A tryptophan in a surface loop is the landmark of this site on the ricin B-type lectin domain of endo-1,4-beta-xylanase A from Streptomyces lividans.

Target sequence: SGRCLDVPDASTSDGTQLQLWDCHSGTNQQWAATDAGELRVYGDKCLDAAGTSNGSKVQIYSCWGGDNQKWRLNSDGSVVGVQSGLCLDAVGNGTANGTLIQLYTCSNGSNQRWTRT

The starting binder is an antibody Fv: VH: EVQLVQSGAEVKKPGASVKVSCKASGYTFTDHFIHWVRQAPGQGLEWIGGINPLSLVPKYRQKFQGRVTMTADTSTSTVYMELSSLRSEDTAVYYCARDNVDDPPTSPGSALGVWGQGTLVTVSS VL: DVQVTQSPSSLSASVGDRVTITCRSSQSLPEYRGKSFLSWYLHKPGKAPQLLIYEASSRASGVPDRFSGSGSGTDFTLTISSLQPEDFATYYCMQYFQSPYTFGQGTKVEIK

Predicted starting complex, target first:
């Protein structure tokens, strides 16, 4: 959609669900991929799947090394959770600021297509 | 009542393949992973792999990579495990097991809460 | 890979005894939401394994309260407070913190 994966209000709290937001240079949009397959923000927080079902919350959580915090970034733009096999998904095919991020069955839809910048 | 019912015992020769089925009932099939665990005679339990029936994406223990295929059929609520190029050391009882203790799951963990009855696979010349 | 090792490999006990089985992981198991992803199973010949304890200390539904689990980090314990005739079996721990999930080698609890 051209918007970025964003931690609302630059929160550092475990369990904060992710959203789409206009891209900027703030640390709450700066994600570092690790060799272990993590996507880190703030150095010690990880992109975290709270479940393995359609609609499961995607949040930040302290990095703990588990498979629910490991992701495959595929060449087709999909971001697939290692534990679930499900895709990082903008809820309701939304593109607006504040659109929440969830896990959902991979569809190759534009709401599951992500570009690394 | 949550149940996992497996197909019957198999006798195979070395080099053959075996496909074991695991039919699930009593819960929403796509909400839980199904794992496969075996026990060879005189040995302990060994995790082979598992599959998420929602995504159809399997995970395999490295030693079985290339010889094992796990699939799921959501229309029949059945998971299959196929093991190829059988050797005598593959003789074992094979179990399927459902992850998580809750329905629907409340934890990302994969504790093996519900087990099938087991399928004996014997590989002998 | 994370390995788990049980101690003892076997033991003999009488009905009514307190039994303790330990499980040590090759690396510390990090907690998630305060839980360690270590489970315990009971297995008798000719029957399917049965989950006893998950998340290191949570008793599975229908499991008698004489079974308890404890521990964190690298060291975990299953305790049977008063052994019953039906408890003579082989016990396994399993780590499920990360793939591949791995079982301990088993602890056989035999009648004395």
């Amino acid at each position: 959609s051209g918007r970025c994966l964003d931690v609302p209000d630059a929160s550092t709290s475990d369990g904060t669900q992710l959203q789409l937001w206009d891209c900027h240079s703030g640390t709450n949009q700066q994600w570092a991929a690790t060799d272990a397959g993590e996507l880190r923000v703030y150095g010690d927080k990880c992109l975290d799947a709270a479940g393995t079902s359609n609609g499961s919350k995607v949040q930040i959580y302290s990095c703990w090394g588990g498979d629910n915090q490991k992701w495959r970034l595929n060449s087709d733009g999909s971001v697939v959770g290692v534990q679930s096999g499900l895709c990082l998904d903008a809820v309701g095919n939304g593109t607006a600021n504040g659109t929440l991020i969830q896990l959902y069955t991979c569809s190759n839809g534009s709401n599951q297509r992500w570009t690394r910048t | 009542e949550v149940q996992l019912v497996q197909s019957g015992a198999e006798v195979k020769k070395p080099g053959a393949s075996v496909k074991v089925s695991c039919k699930a009932s009593g819960y929403t099939f796509t909400d839980h992973f199904i794992h496969w665990v075996r026990q060879a005679p005189g040995q302990g339990l060994e995790w082979i792999g598992g599959i998420n029936p929602l995504s159809l994406v399997p995970k395999y223990r490295q030693k079985f990579q290339g010889r094992v295929t796990m699939t799921a059929d959501t229309s029949t609520s059945t998971v299959y495990m196929e093991l190829s190029s059988l050797r005598s050391e593959d003789t074992a009882v094979y179990y399927c097991a459902r992850d998580n203790v809750d329905d629907p799951p409340t934890s990302p963990g994969s504790a093996l809460g519900v087990w099938g009855q087991g399928t004996l696979v014997t590989v002998s010349s | 890979d994370v390995q788990v090792t049980q101690s003892p490999s076997s033991l003999s006990a009488s009905v009514g005894d307190r039994v303790t089985i330990t499980c040590r992981s090759s690396q510390s198991l990090p907690e998630y939401r305060g839980k360690s992803f270590l489970s315990w199973y009971l297995h008798k010949p000719g029957k399917a394994p049965q989950l006893l304890i998950y998340e290191a200390s949570s008793r599975a539904s229908g499991v008698p309260d004489r079974f308890s689990g404890s521990g964190s980090g690298t060291d975990f314990t299953l305790t049977i407070s008063s052994l019953q005739p039906e408890d003579f079996a082989t016990y396994y721990c399993m780590q499920y913190f990360q793939s591949p999930y791995t079982f301990g080698q088993g602890t056989k609890v035999e009648i004395k």

Every structure and effect on binding here is a computer prediction, not a measurement. Numbering is sequential along each chain. Binder residues carry VH or VL, and unprefixed residues belong to the target.

VH P108→T replaces a CDR-H3 proline whose backbone hydrogen-bonds to Q83. What does it do to binding? It slightly strengthens predicted binding, and the mutant becomes the running best. Threonine rests against W64 and N68, which may just outweigh losing the Q83 bond and two VL contacts with G66 and D67.

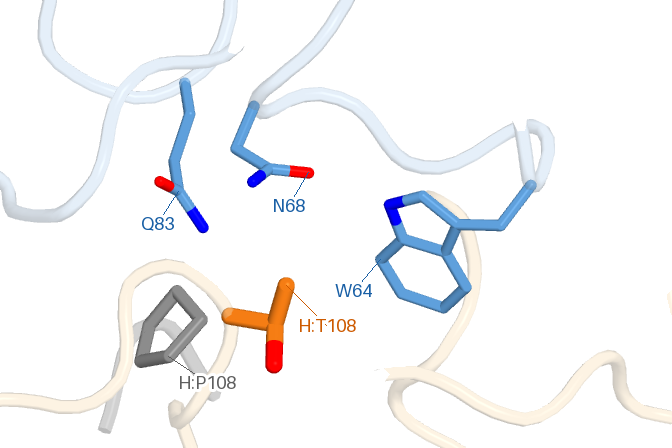
VH P108→T, with the old side chain gray, the new one orange, and target W64, N68 and Q83 blue. Here and below, any dashes link polar atoms that lie close in one sampled model; a bond that most other predictions lack is treated as absent in the text.

VH G109→N changes the next residue, which has no steady target contact. How would you describe its impact? Positive, the prediction suggests, and the mutation is kept. Asparagine lies against W64 and hydrogen-bonds to Q83, while VH T108 gains contact with A50. The amide probably supplies interactions that glycine cannot.

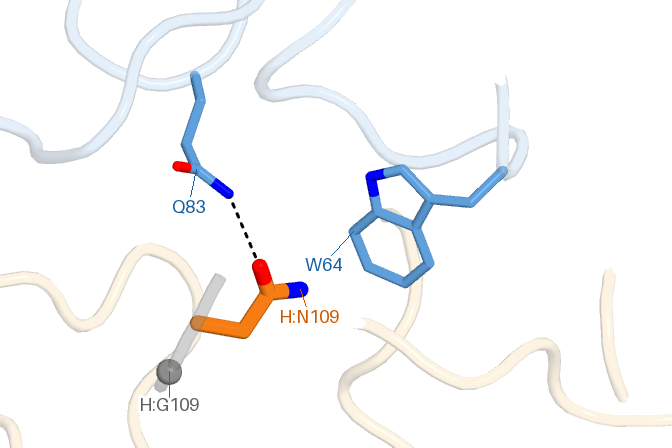
VH G109→N beside target W64 and Q83.

VH P105→V replaces a CDR-H3 proline that makes no lasting contact. Would this mutant outcompete the running best? Yes, it is predicted to, and it takes over. Valine's backbone hydrogen-bonds to S56, and neighboring VH P104 now bonds with T52 and S53. Replacing the rigid ring while retaining bulk may let the loop settle along the target.

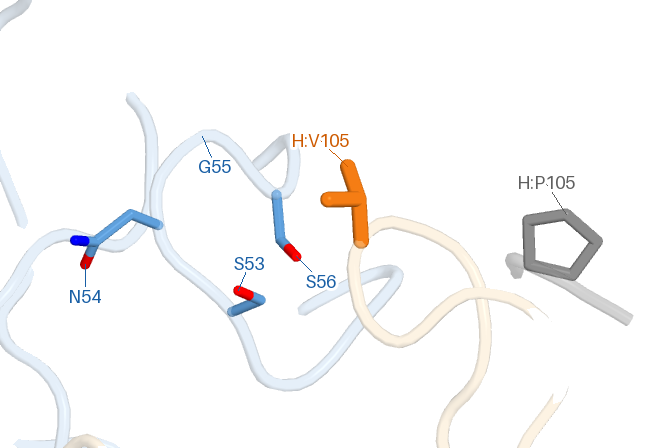
VH P105→V near target S53 to S56, with the old binder laid onto the new pose.

VL Q98→K removes a CDR-L3 glutamine that hydrogen-bonds to the G65 backbone. What happens to binding? Nothing notable is predicted, so glutamine stays. Lysine only grazes G65, D67 and K70, forming no salt bridge. New contacts elsewhere, including VH K59 with V82, may offset the lost bond.

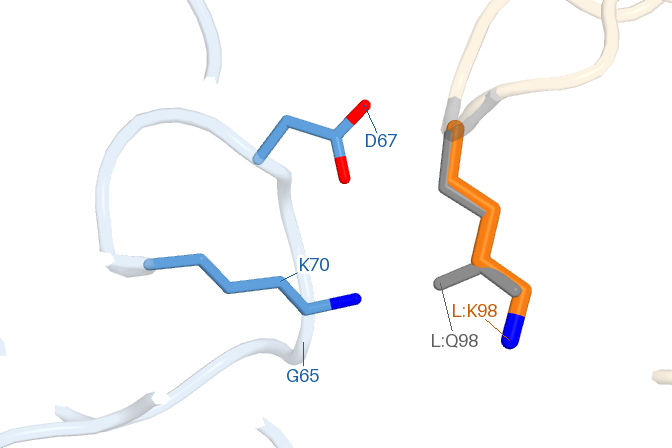
VL Q98→K with target G65, D67 and K70.

VL F37→V shrinks a CDR-L1 residue lying against W64. What is its impact on binding? Most likely negligible, as modelled, and the mutation is dropped. Valine still reaches W64, suggesting that this contact does not require an aromatic ring.

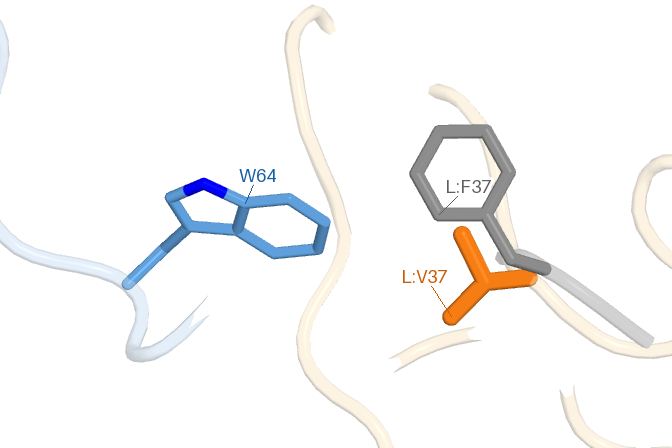
VL F37→V beside target W64.

VH V57→N puts a polar group where CDR-H2 meets G85. Would this mutant beat the running best? Plausibly not; they are predicted to be evenly matched, and valine remains. Asparagine also rests on G85, so close approach may matter more here than hydrophobicity.

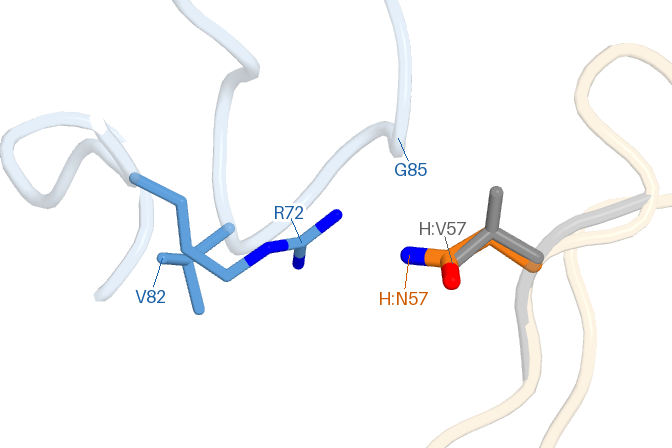
VH V57→N with target R72, V82 and G85.

VH N109→I exchanges the amide that touches W64 and bonds to Q83 for a hydrocarbon. What does that do to binding? It weakens computed binding, so asparagine is retained. Isoleucine keeps the W64 contact but cannot make the side-chain hydrogen bond, and nearby contacts shift. Since glycine also fares worse than asparagine, the Q83 bond is the likely advantage.

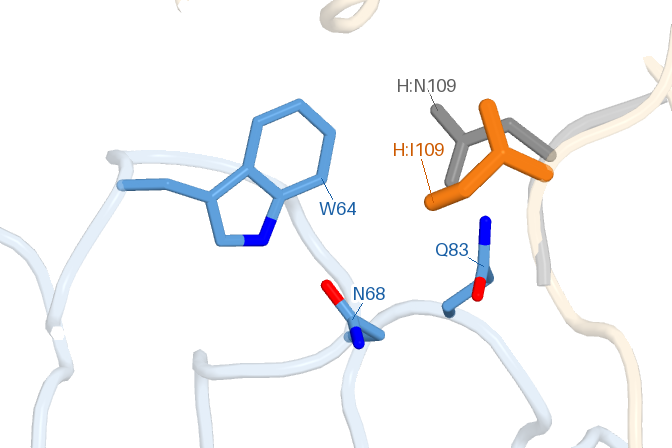
VH N109→I with target W64, N68 and Q83.

VH T108→P restores the original proline, where threonine now touches A50 and N68 and bonds to Q83 through its backbone. How would you rate the impact? Negligible, by the prediction, and threonine stays. Proline makes those same contacts. Threonine's earlier slight edge may therefore depend on the surrounding loop, which has since changed.

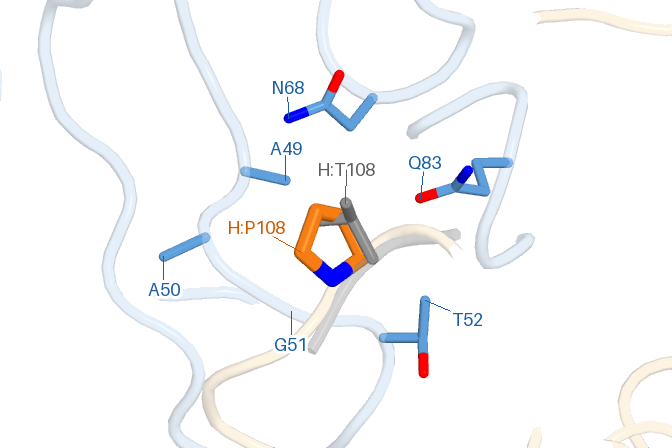
VH T108→P among target A49 to T52, N68 and Q83.

VH S107→H enlarges a CDR-H3 serine that only brushes A50, G51 and T52. Would the mutant win a contest for the target? Probably not; the two are modelled as about equal, and serine stays. Histidine remains just as peripheral. The VH K59 salt bridge to D67 and the VH T108 bond to Q83 disappear, and the contacts do not explain why this costs so little.

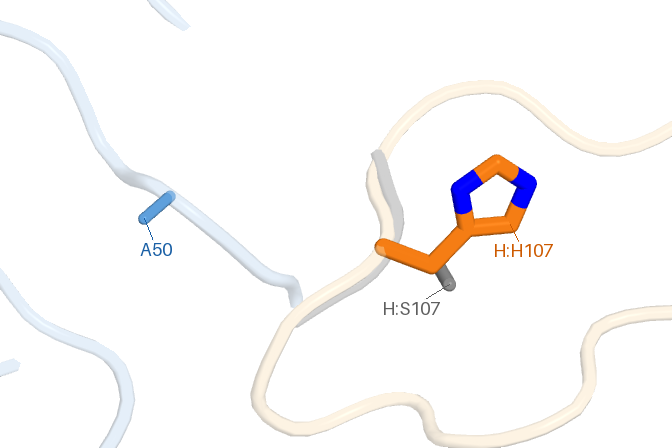
VH S107→H near target A50.

VL F97→Y adds a hydroxyl to the CDR-L3 ring covering W64, G65 and G66. What does it do to binding? Predicted binding holds steady, and the running best stands. Tyrosine hydrogen-bonds to the W64 backbone but leaves G66, while bonds to Q83, A50 and D67 are lost elsewhere. The gain and losses may cancel.

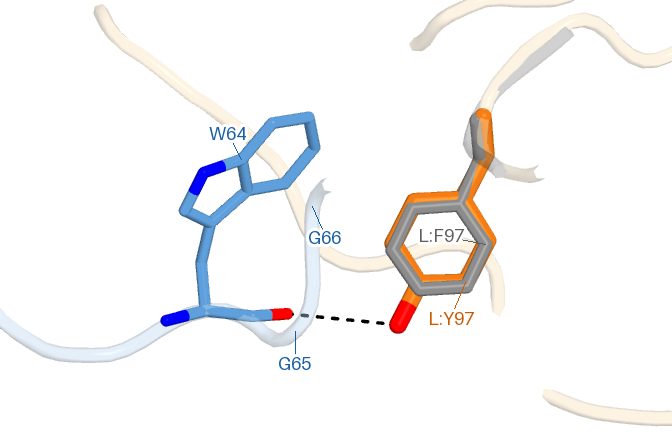
VL F97→Y with target W64, G65 and G66.

VH V105→L lengthens the residue whose backbone bonds to S56. How would you describe the effect? It is expected to be negligible, so valine is kept. Leucine preserves that bond, adds a backbone bond to S53 and touches G55. These extras apparently add little to a loop that is already seated.

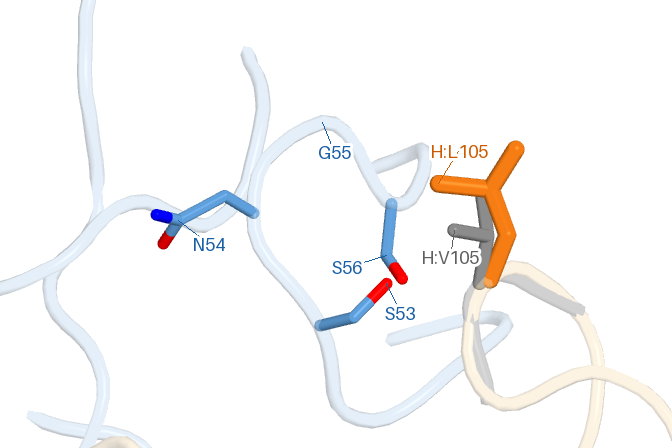
VH V105→L along target S53 to S56.

VH S107→Q places a long amide where serine skims A50, G51 and T52. Would this mutant outcompete the running best? Plausibly not; the prediction puts them level, and the mutation is set aside. Like histidine, glutamine makes only glancing contact, suggesting that the target offers this side chain little to grip.

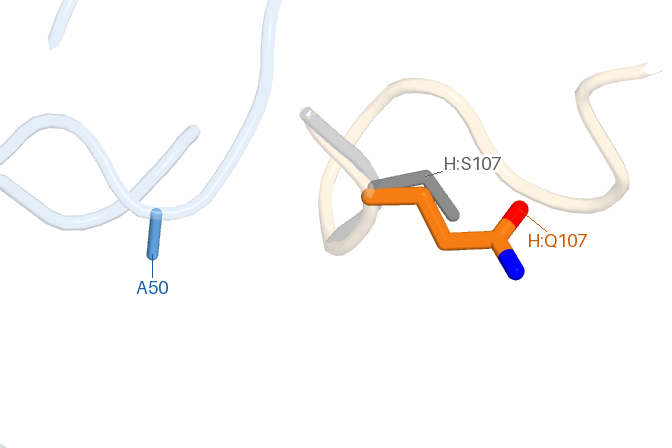
VH S107→Q near target A50.

VH S55→Q extends a CDR-H2 serine that hydrogen-bonds to the S84 backbone and touches G85. What happens to binding? It is predicted to weaken, and serine remains. Glutamine contacts G85, L86 and C106, bonding to the C106 backbone in place of S84. VH V57 leaves G85, and the VH K59 salt bridge and the VH T108 bond to Q83 go too. The longer side chain probably disturbs a close fit.

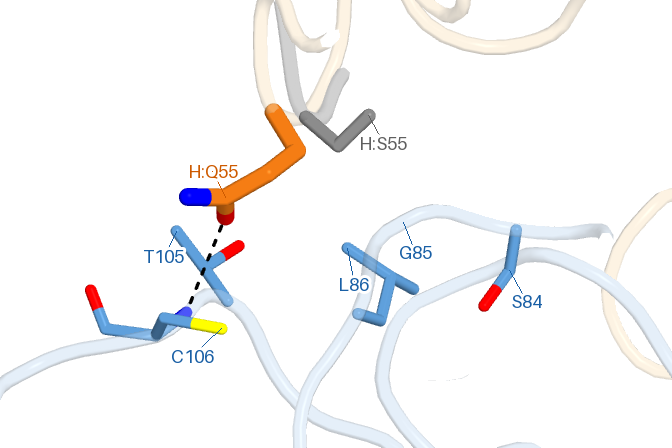
VH S55→Q with target S84, G85, L86, T105 and C106.

VH V105→Q brings a polar side chain to the position whose backbone holds S56. What is the impact? Most likely negligible, as computed, leaving valine in place. Glutamine keeps the S56 bond and adds one to the N54 backbone, while VH P104 loses its bond with S53. The position does not seem to require a hydrophobic residue.

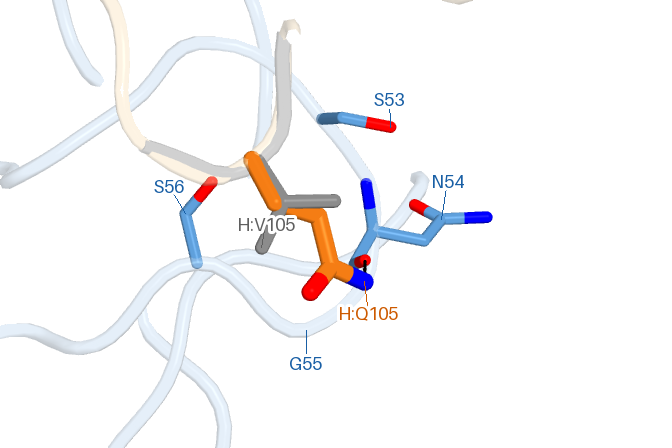
VH V105→Q along target S53 to S56.

VH T108→G strips away the side chain nestled against A50 and N68. Would this mutant prevail over the running best? No, it is predicted to lose, and it is discarded. The backbone bond to Q83 survives, but the packing vanishes and VH P104 loses its bonds to T52 and S53. Threonine and proline both fill this space and restrict the backbone, so glycine may leave the loop too loose.

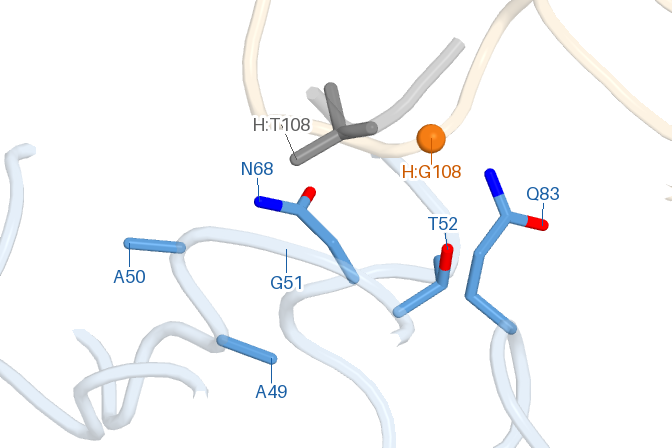
VH T108→G among target A49 to T52, N68 and Q83.

VL Y32→T replaces a CDR-L1 tyrosine that hydrogen-bonds to D48 and N68 and presses against D48, Y61 and W64. What does it do to binding? It greatly weakens predicted binding, so tyrosine stays. Threonine retains only the W64 contact, and VH N109 lets go of W64 and Q83. A new salt bridge from VL R33 to D48 does not make up the loss. Threonine has a hydroxyl too, but presumably lacks the reach and broad surface of the ring.

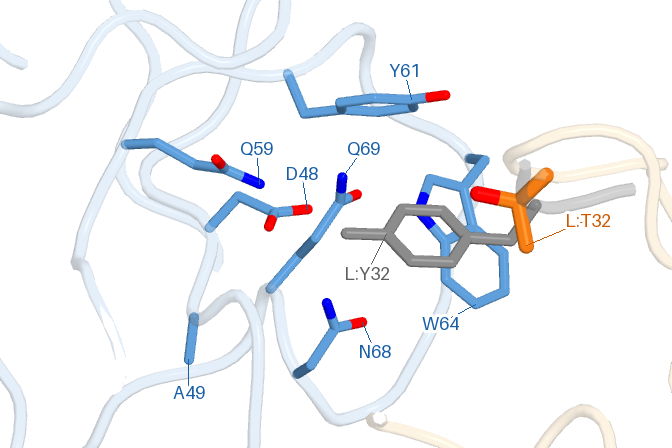
VL Y32→T among target residues including D48, Y61, W64 and N68.

VH V105→A trims the valine whose backbone bonds to S56. How would you describe its impact? Negative, according to the prediction, and valine is retained. Alanine's backbone bonds to both S53 and S56, but VH P104 loses bonds to T52 and S53, and the VH K59 salt bridge breaks. Since valine, leucine and glutamine fare alike, some bulk may help position the loop.

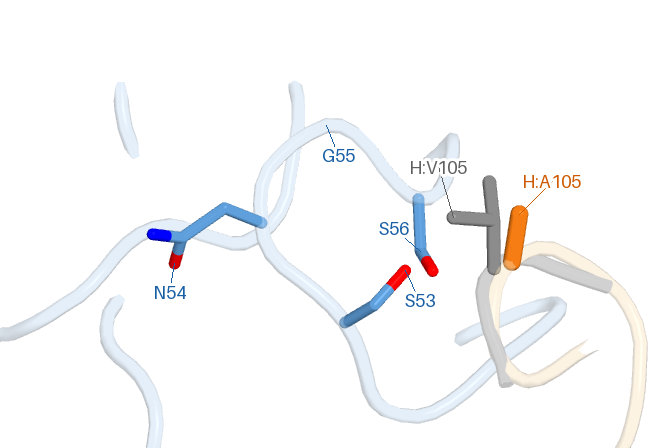
VH V105→A along target S53 to S56.

The best design overall carries VH P105→V/P108→T/G109→N and is predicted to bind far better than the start, with a confidently modelled interface.

Final sequence: VH: EVQLVQSGAEVKKPGASVKVSCKASGYTFTDHFIHWVRQAPGQGLEWIGGINPLSLVPKYRQKFQGRVTMTADTSTSTVYMELSSLRSEDTAVYYCARDNVDDPVTSTNSALGVWGQGTLVTVSS VL: DVQVTQSPSSLSASVGDRVTITCRSSQSLPEYRGKSFLSWYLHKPGKAPQLLIYEASSRASGVPDRFSGSGSGTDFTLTISSLQPEDFATYYCMQYFQSPYTFGQGTKVEIK

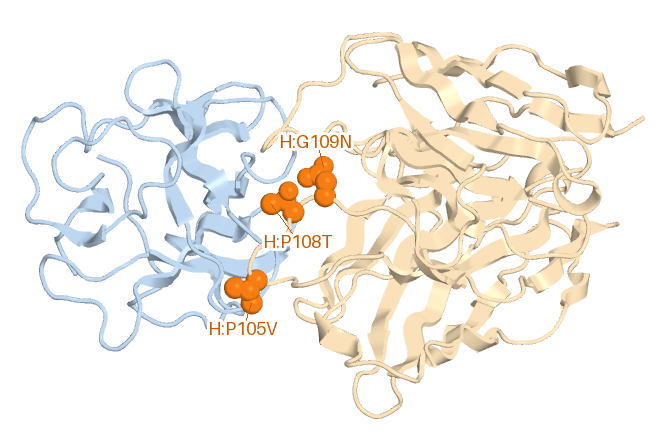
The final complex, with the target pale blue, the binder pale orange and the side chains of VH P105→V/P108→T/G109→N as orange spheres.

The predictions favor a binder that surrounds W64 and hydrogen-bonds to nearby polar groups. Tyrosine at VL 32 matters most among the positions tested, combining ring packing with bonds to D48 and N68. In CDR-H3, they favor asparagine at VH 109 to link W64 and Q83, threonine or proline at VH 108 against A50 and N68, and valine, leucine or glutamine at VH 105, where the loop's backbone follows the target from T52 to S56. In CDR-H2, a small serine at VH 55 suits the S84 backbone.

VH 57, VH 107, VL 37, VL 97 and VL 98 tolerate the substitutions tried, without predicted gain. The changes to avoid, as modelled, are losing the VL 32 ring, trading the VH 109 amide for a hydrocarbon, lengthening VH 55, and placing glycine at VH 108 or alanine or proline at VH 105.